The binder covers a patch of a DNA-binding protein from Eubacteriales where strands, a helical stretch and loops meet, exposing aromatic rings, prolines and some polar side chains.

Target sequence: MLSPLEIPLPVVQKLDELSELIKRHPQYIPVPELSRFLGVNPDGLRASMEHGQCPFGFPWQKSPNGYRSFKVPTVPFYLWYTQGGPFKWQAGKEKEDQL

Starting design, an 84-residue minibinder: SLPGETPEERKQREAARKAINAFFKKNEKDLKAFFMLQFALEDEAEEKGDKKMLAKLAKLLNKLAGPGFSVSQILSDLKEIAKQ

The two are predicted to dock like this:
Amino acid sequence: MLSPLEIPLPVVQKLDELSELIKRHPQYIPVPELSRFLGVNPDGLRASMEHGQCPFGFPWQKSPNGYRSFKVPTVPFYLWYTQGGPFKWQAGKEKEDQL
Amino acid sequence: SLPGETPEERKQREAARKAINAFFKKNEKDLKAFFMLQFALEDEAEEKGDKKMLAKLAKLLNKLAGPGFSVSQILSDLKEIAKQ
């Protein structure tokens, strides 16, 4: 992995909002809040996790008949977002396997 | 390119994007294995009210934020915690 680089300009413009999101959710970010932050449909975000097309989010089910949840660990998302990931993910949503 | 971006800033941004994509691709299996085990251990600790275990798991999860940590090493550490 390269040394830390300058955060891309569109990410810089949202850094205050990102910082508050991370402070509210130090371990896991709820999908509704994350989708609002990213400007994406929450059902679409969940679908990308379900189909293995989201590198930072994971479907989880405690038991075979339990309720499914979608977990977004804050640290991997923060790393992905601040190192340029959103540009490729948003631009290639129909080709997410290239991320 | 981004508005107002210099050629050097664009080069740095593109290099960062390539590096993070490579990191996630290289570590895809270990990250999945780590989080499946982490979620299971957190659910168990929450069910038991084991706040000490929850704190330990949270500290390990935060190690993913540091540069230079190996995902395989952090997964190995989590597996060791799971044996307790």

All structures and binding effects here are computed from modelled interfaces rather than measured. Each mutation is in the binder, and each mutant is compared with the parent, the best design so far.

## Mutant 1

What do A16L, N21E, M36L and N62P do together?

Prediction: The mutant ranks far worse. In the parent, M36 in helix 1 lies against target F58 and W60, while the other positions make little or no contact. The mutant has no reliable pose. Proline may disrupt helix 2, but no mutation can be singled out.

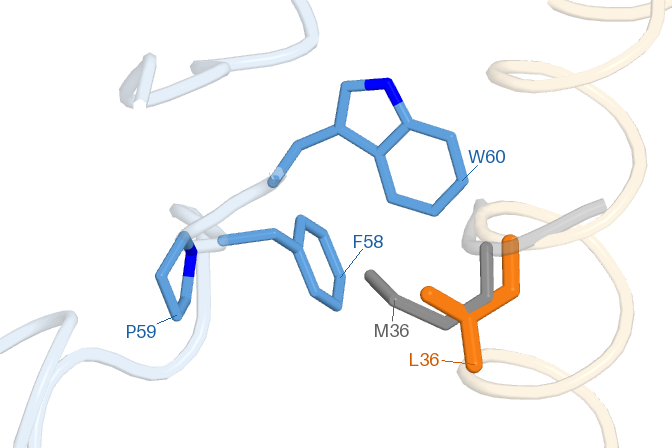
M36L beside target F58, P59 and W60, with the old side chain gray, the new one orange and the target blue. These views use one predicted model apiece and draw its polar contacts as dashes; the text goes by what most predictions agree on, which may be fewer bonds.

## Mutant 2

How does F23M fare in helix 1?

Prediction: It underperforms in silico. F23 only grazes target L79; methionine keeps no steady contact, and the binder shifts. So faint a contact hardly explains the loss.

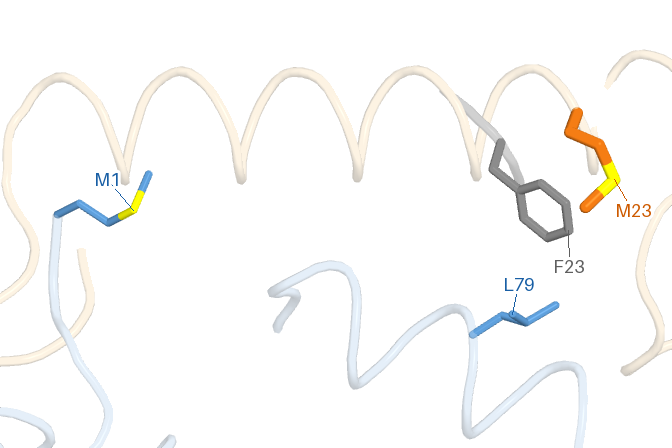
F23M near target M1 and L79.

## Mutant 3

What follows from D43T, further along helix 1?

Prediction: It is predicted to impair binding severely. D43 hydrogen-bonds to target W60 and rests against target K62, whereas the mutant finds no dependable placement. Neutral, branched threonine probably cannot replace a carboxylate between an indole NH and a lysine.

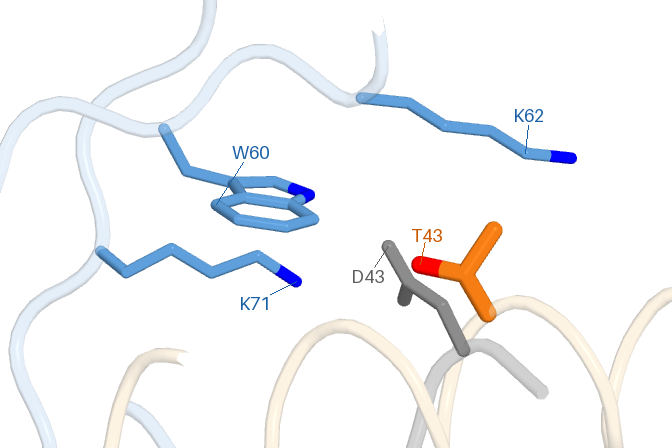
D43T with target W60, K62 and K71.

## Mutant 4

How does helix 1 respond to F24L, F35I, M36L and A40V?

Prediction: The combination ranks much worse. Parent F24 contacts target P55, P76 and W80; F35 contacts target F58, P73 and P76; and M36 and A40 meet target W60. The replacements are all hydrophobic, yet the pose becomes uncertain, suggesting that shape matters too.

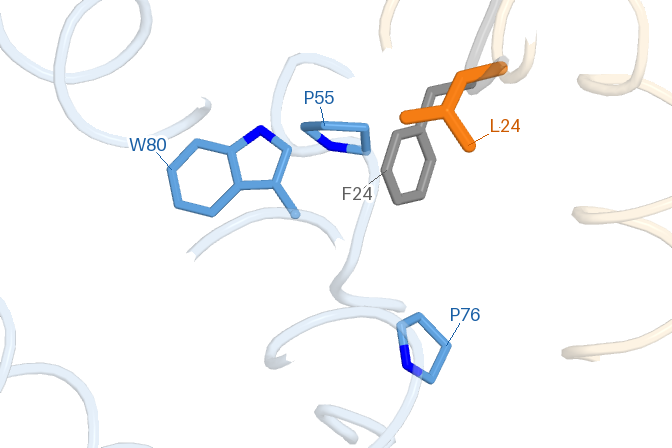
F24L, laid onto the parent's pose, with target P55, P76 and W80.

## Mutant 5

What does L64F do in helix 2?

Prediction: It is predicted to improve binding. Leucine only brushes target V75 and P76, while phenylalanine settles against V75, plausibly because its larger ring reaches that nonpolar surface. This mutant becomes the parent.

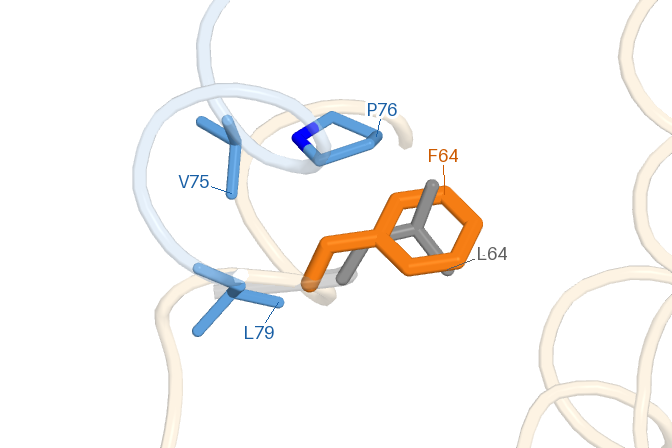
L64F beside target V75, P76 and L79.

## Mutant 6

What happens with R17A, F39L and F64K?

Prediction: The mutant underperforms badly in silico. Parent R17 touches target G84 and forms a backbone hydrogen bond with target Q83. F39 nestles among target Y28, F58, W60 and K71, and F64 covers target V75. No credible pose remains, and any of these changes could contribute.

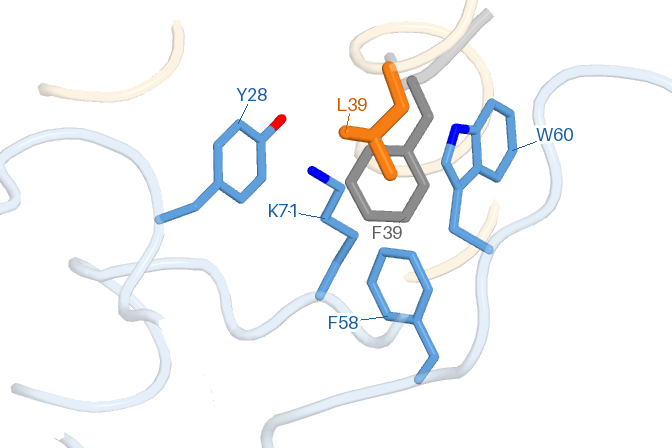
F39L among target Y28, F58, W60 and K71.

## Mutant 7

Where do I20V, F24H and F64M leave the design?

Prediction: They leave it ranking far worse. In a shifted pose, binder position 20 trades target L79 for W80 while keeping Q83, and M64 still meets target V75. H24 retains target P55 but loses P76 and W80. A polar ring may suit that patch poorly, though it is not tested alone.

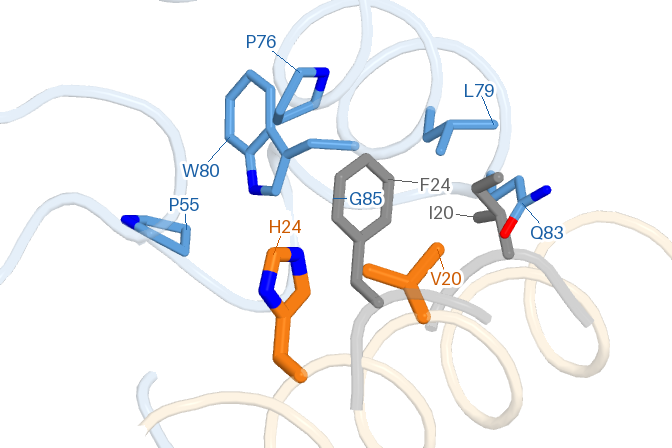
I20V and F24H with target P55, P76, L79, W80 and Q83.

## Mutant 8

What comes of A16R, K52A and L61K?

Prediction: The mutant outperforms its parent in silico. The binder shifts, and K61 in helix 2 keeps leucine's packing against target Q27 and Y28 while adding hydrogen bonds to both. Lysine's long chain and polar tip plausibly suit this edge, although the credit cannot be assigned. R16 only skims the target, and position 52 stays clear. All three mutations carry forward.

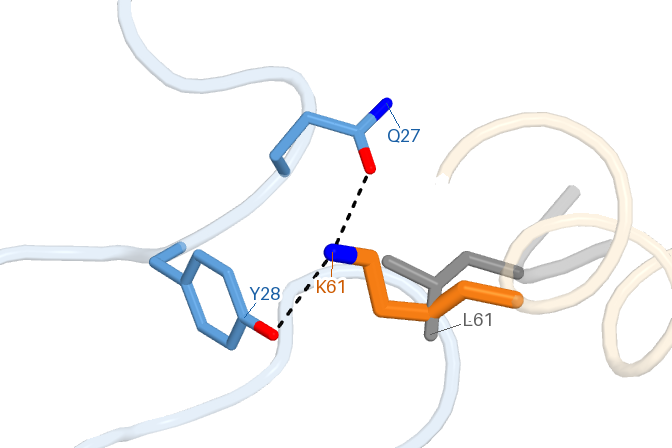
L61K beside target Q27 and Y28.

## Mutant 9

How do R13E, R16F and N62Y fare?

Prediction: They rank much worse. These positions had little or no contact. Now E13 meets target P8 and P10, F16 meets target P8, Y81 and T82, and Y62 hydrogen-bonds to target Q27 and the P26 backbone. The binder moves, with I20 exchanging target L79 for W80 and A65 leaving target V75. Added contacts do not guarantee a better predicted fit.

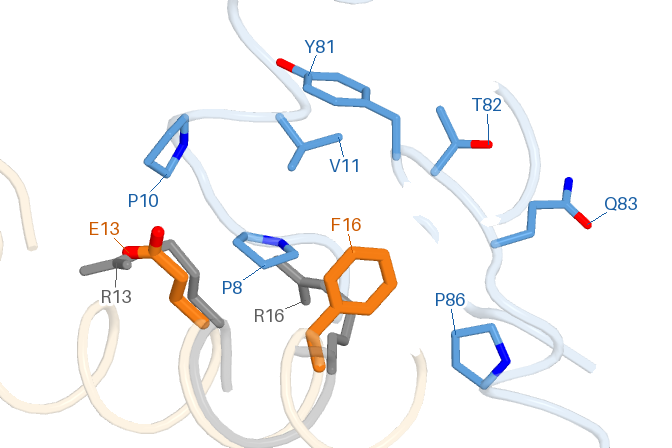
R16F and R13E near target P8, P10, Y81 and T82, with the parent laid onto the new pose.

## Mutant 10

What is the effect of E5D, Q12M and F39L?

Prediction: A large drop in rank follows, and the pose is unresolved. In the parent, loop residue E5 only grazes target P8 and Q12 has no steady partner. F39, set among the target's aromatics, is the likeliest source of the loss.

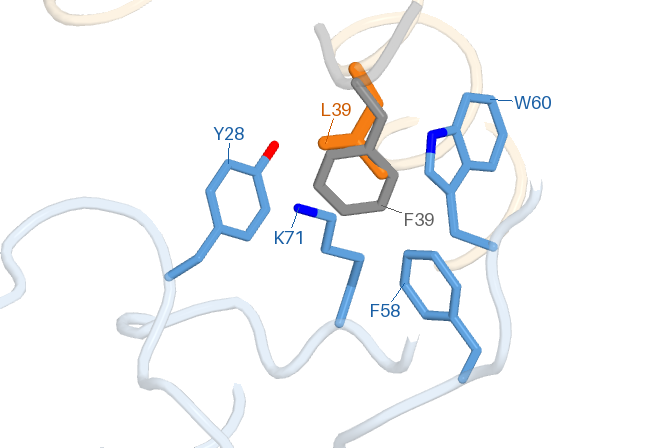
F39L with target Y28, F58, W60 and K71.

## Mutant 11

What does F39L do by itself?

Prediction: It is predicted to impair binding sharply. No reliable pose survives, so this mutation could suffice to explain mutants 6 and 10. Leucine probably lacks the broad, flat face that fits against target Y28, F58, W60 and K71.

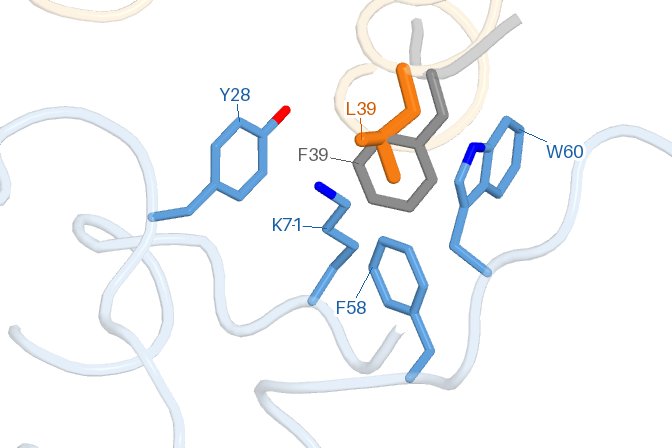
F39L alone, beside target Y28, F58, W60 and K71.

## Mutant 12

How do F24M, F35M, E42T and N62H combine?

Prediction: The result ranks far worse, with no trustworthy placement. Flexible methionines replace the rings that lay against target P76 and its neighbours. Threonine replaces E42, which hydrogen-bonded to target Y28, while binder N62 made only glancing contact. The individual costs are unknown.

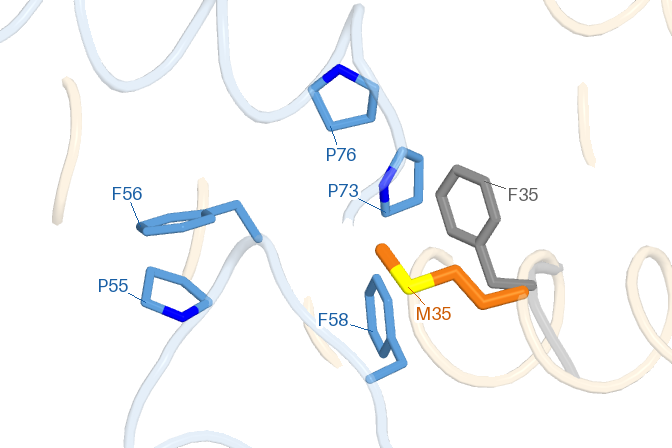
F35M, laid onto the parent's pose, with target P55, F58, P73 and P76.

## Mutant 13

What happens with R16W, K32F, F35Y and F39Y?

Prediction: The mutant underperforms heavily in silico, and its pose is uncertain. Parent R16 and K32 only skim the target, but F35 and F39 pack closely. Tyrosine keeps their rings while adding hydroxyls that may lack room or partners, though the bulky additions at 16 and 32 could also interfere.

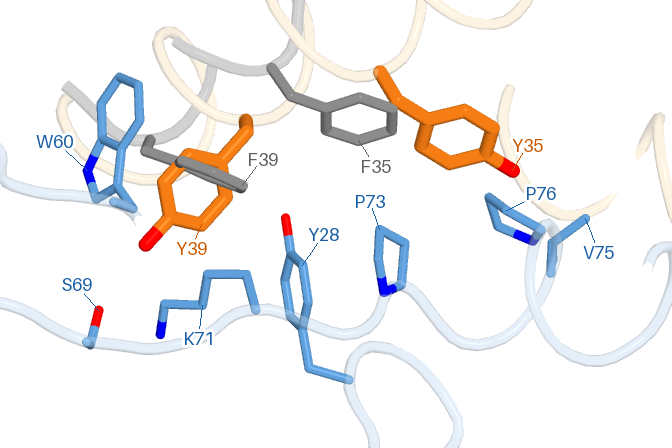
F39Y and F35Y near target Y28, W60, K71, P73 and P76.

## Mutant 14

What does F24Y do by itself?

Prediction: It ranks far worse. F24 fits against target P55, P76 and W80, but tyrosine yields no convincing pose. As only a hydroxyl is added, the site appears tight or intolerant of polar groups.

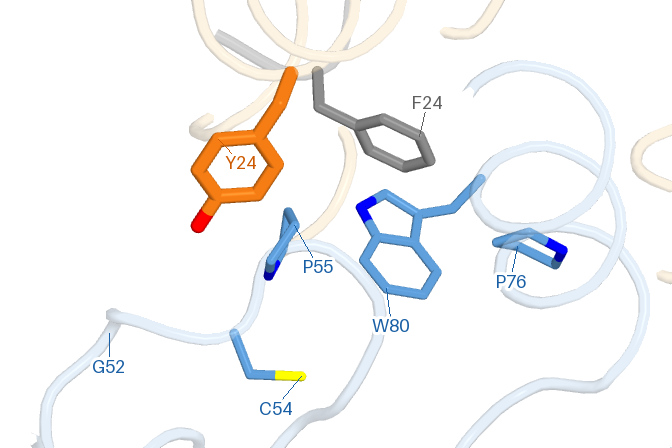
F24Y, laid onto the parent's pose, with target C54, P55, P76 and W80.

## Mutant 15

How do R16H, F23A and F35Y fare?

Prediction: They are predicted to impair binding greatly, leaving no settled pose. Of the parent residues, only F35 packs firmly, against target F58, P73 and P76. Its new hydroxyl is a suspect, but losing the F23 ring may also matter, as in mutant 2.

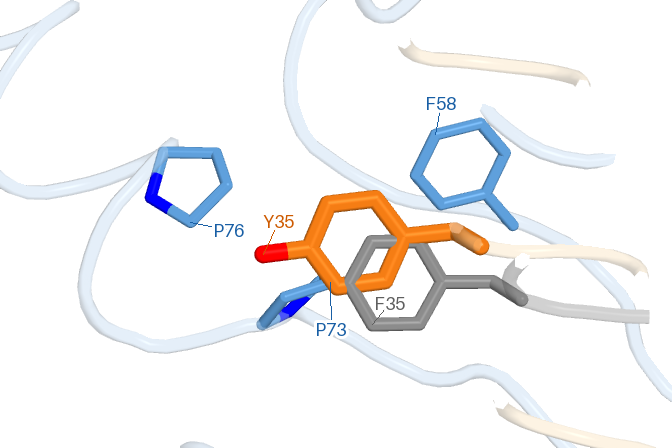
F35Y beside target F58, P73 and P76.

## Mutant 16

What follows from I20V, Q38A, G66D and Q73G?

Prediction: The mutant ranks better. The binder shifts, and the smaller V20 leaves target L79, keeps Q83 and gains W80 and W89. Binder A38 loses a faint contact with target Y28, A65 leaves target V75, and binder positions 66 and 73 stay clear. Valine may help, but it also appears in mutant 7, so context matters. All four mutations carry forward.

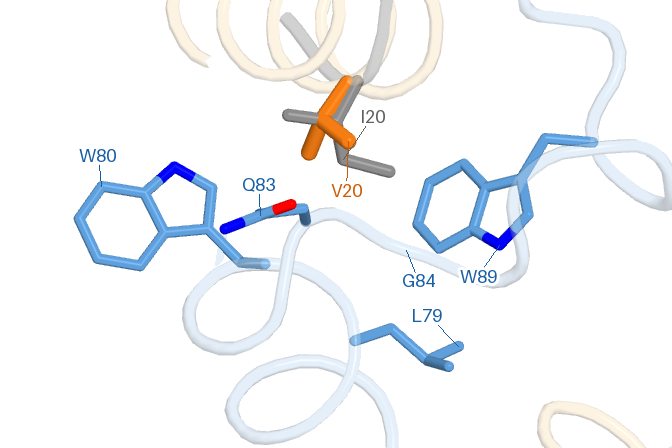
I20V near target L79, W80, Q83 and W89, with the parent laid onto the new pose.

## Mutant 17

What do F39H, A40M and E47V do together?

Prediction: They underperform by a wide margin in silico. H39 loses target F58, M40 still meets target W60, and V47 gives up the salt bridge to target K62. As the binder shifts, the hydrogen bonds from D43 to target W60 and from K61 to target Y28 disappear. New contacts around target C54, P55 and L79 apparently do not compensate.

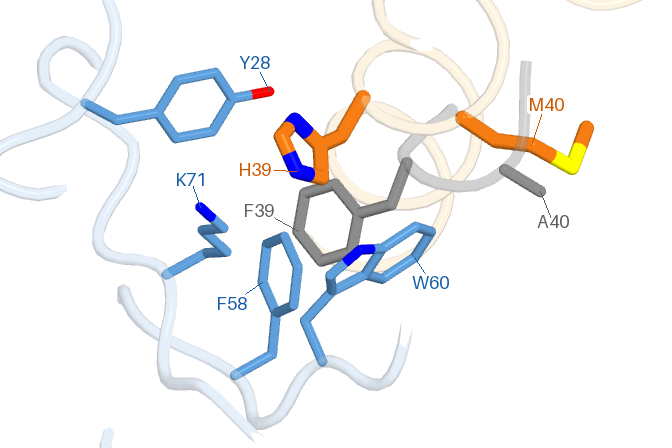
F39H and A40M with target Y28, F58, W60 and K71.

## The resulting design

Mutant 16 is the best overall, carrying A16R, I20V, Q38A, K52A, L61K, L64F, G66D and Q73G. It ranks far better than the start, and its predicted interface is confident.

Final sequence: SLPGETPEERKQREARRKAVNAFFKKNEKDLKAFFMLAFALEDEAEEKGDKAMLAKLAKLKNKFADPGFSVSGILSDLKEIAKQ

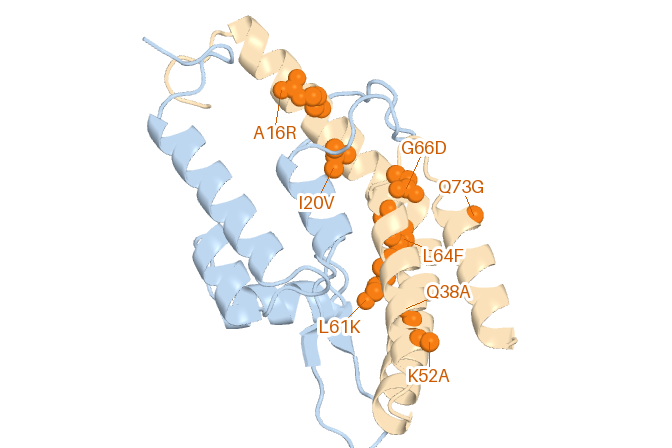
The final complex, with the target pale blue, the binder pale orange and the changed side chains as orange spheres.

## What the target wants

The predictions favor phenylalanines along binder helix 1: F24 against target P55, P76 and W80, F35 against target F58, P73 and P76, and F39 among target Y28, F58, W60 and K71. Single mutations support this at 24 and 39, while the evidence at 35 comes only from combinations. Binder M36 and A40 complete the packing on target W60.

Beside this core, the favored design places acidic side chains: D43 at target W60, E42 at target Y28 and E47 at target K62, with only D43 tested alone. Helix 2 offers F64 to target V75 and, less certainly, benefits from K61 at target Q27 and Y28. Compact, nonpolar V20 sits against target W80 and W89.

The predictions argue against aliphatic or more polar substitutes for the core phenylalanines, against threonine at 43 or methionine at 23, and against extra peripheral contacts that come at the cost of the existing fit.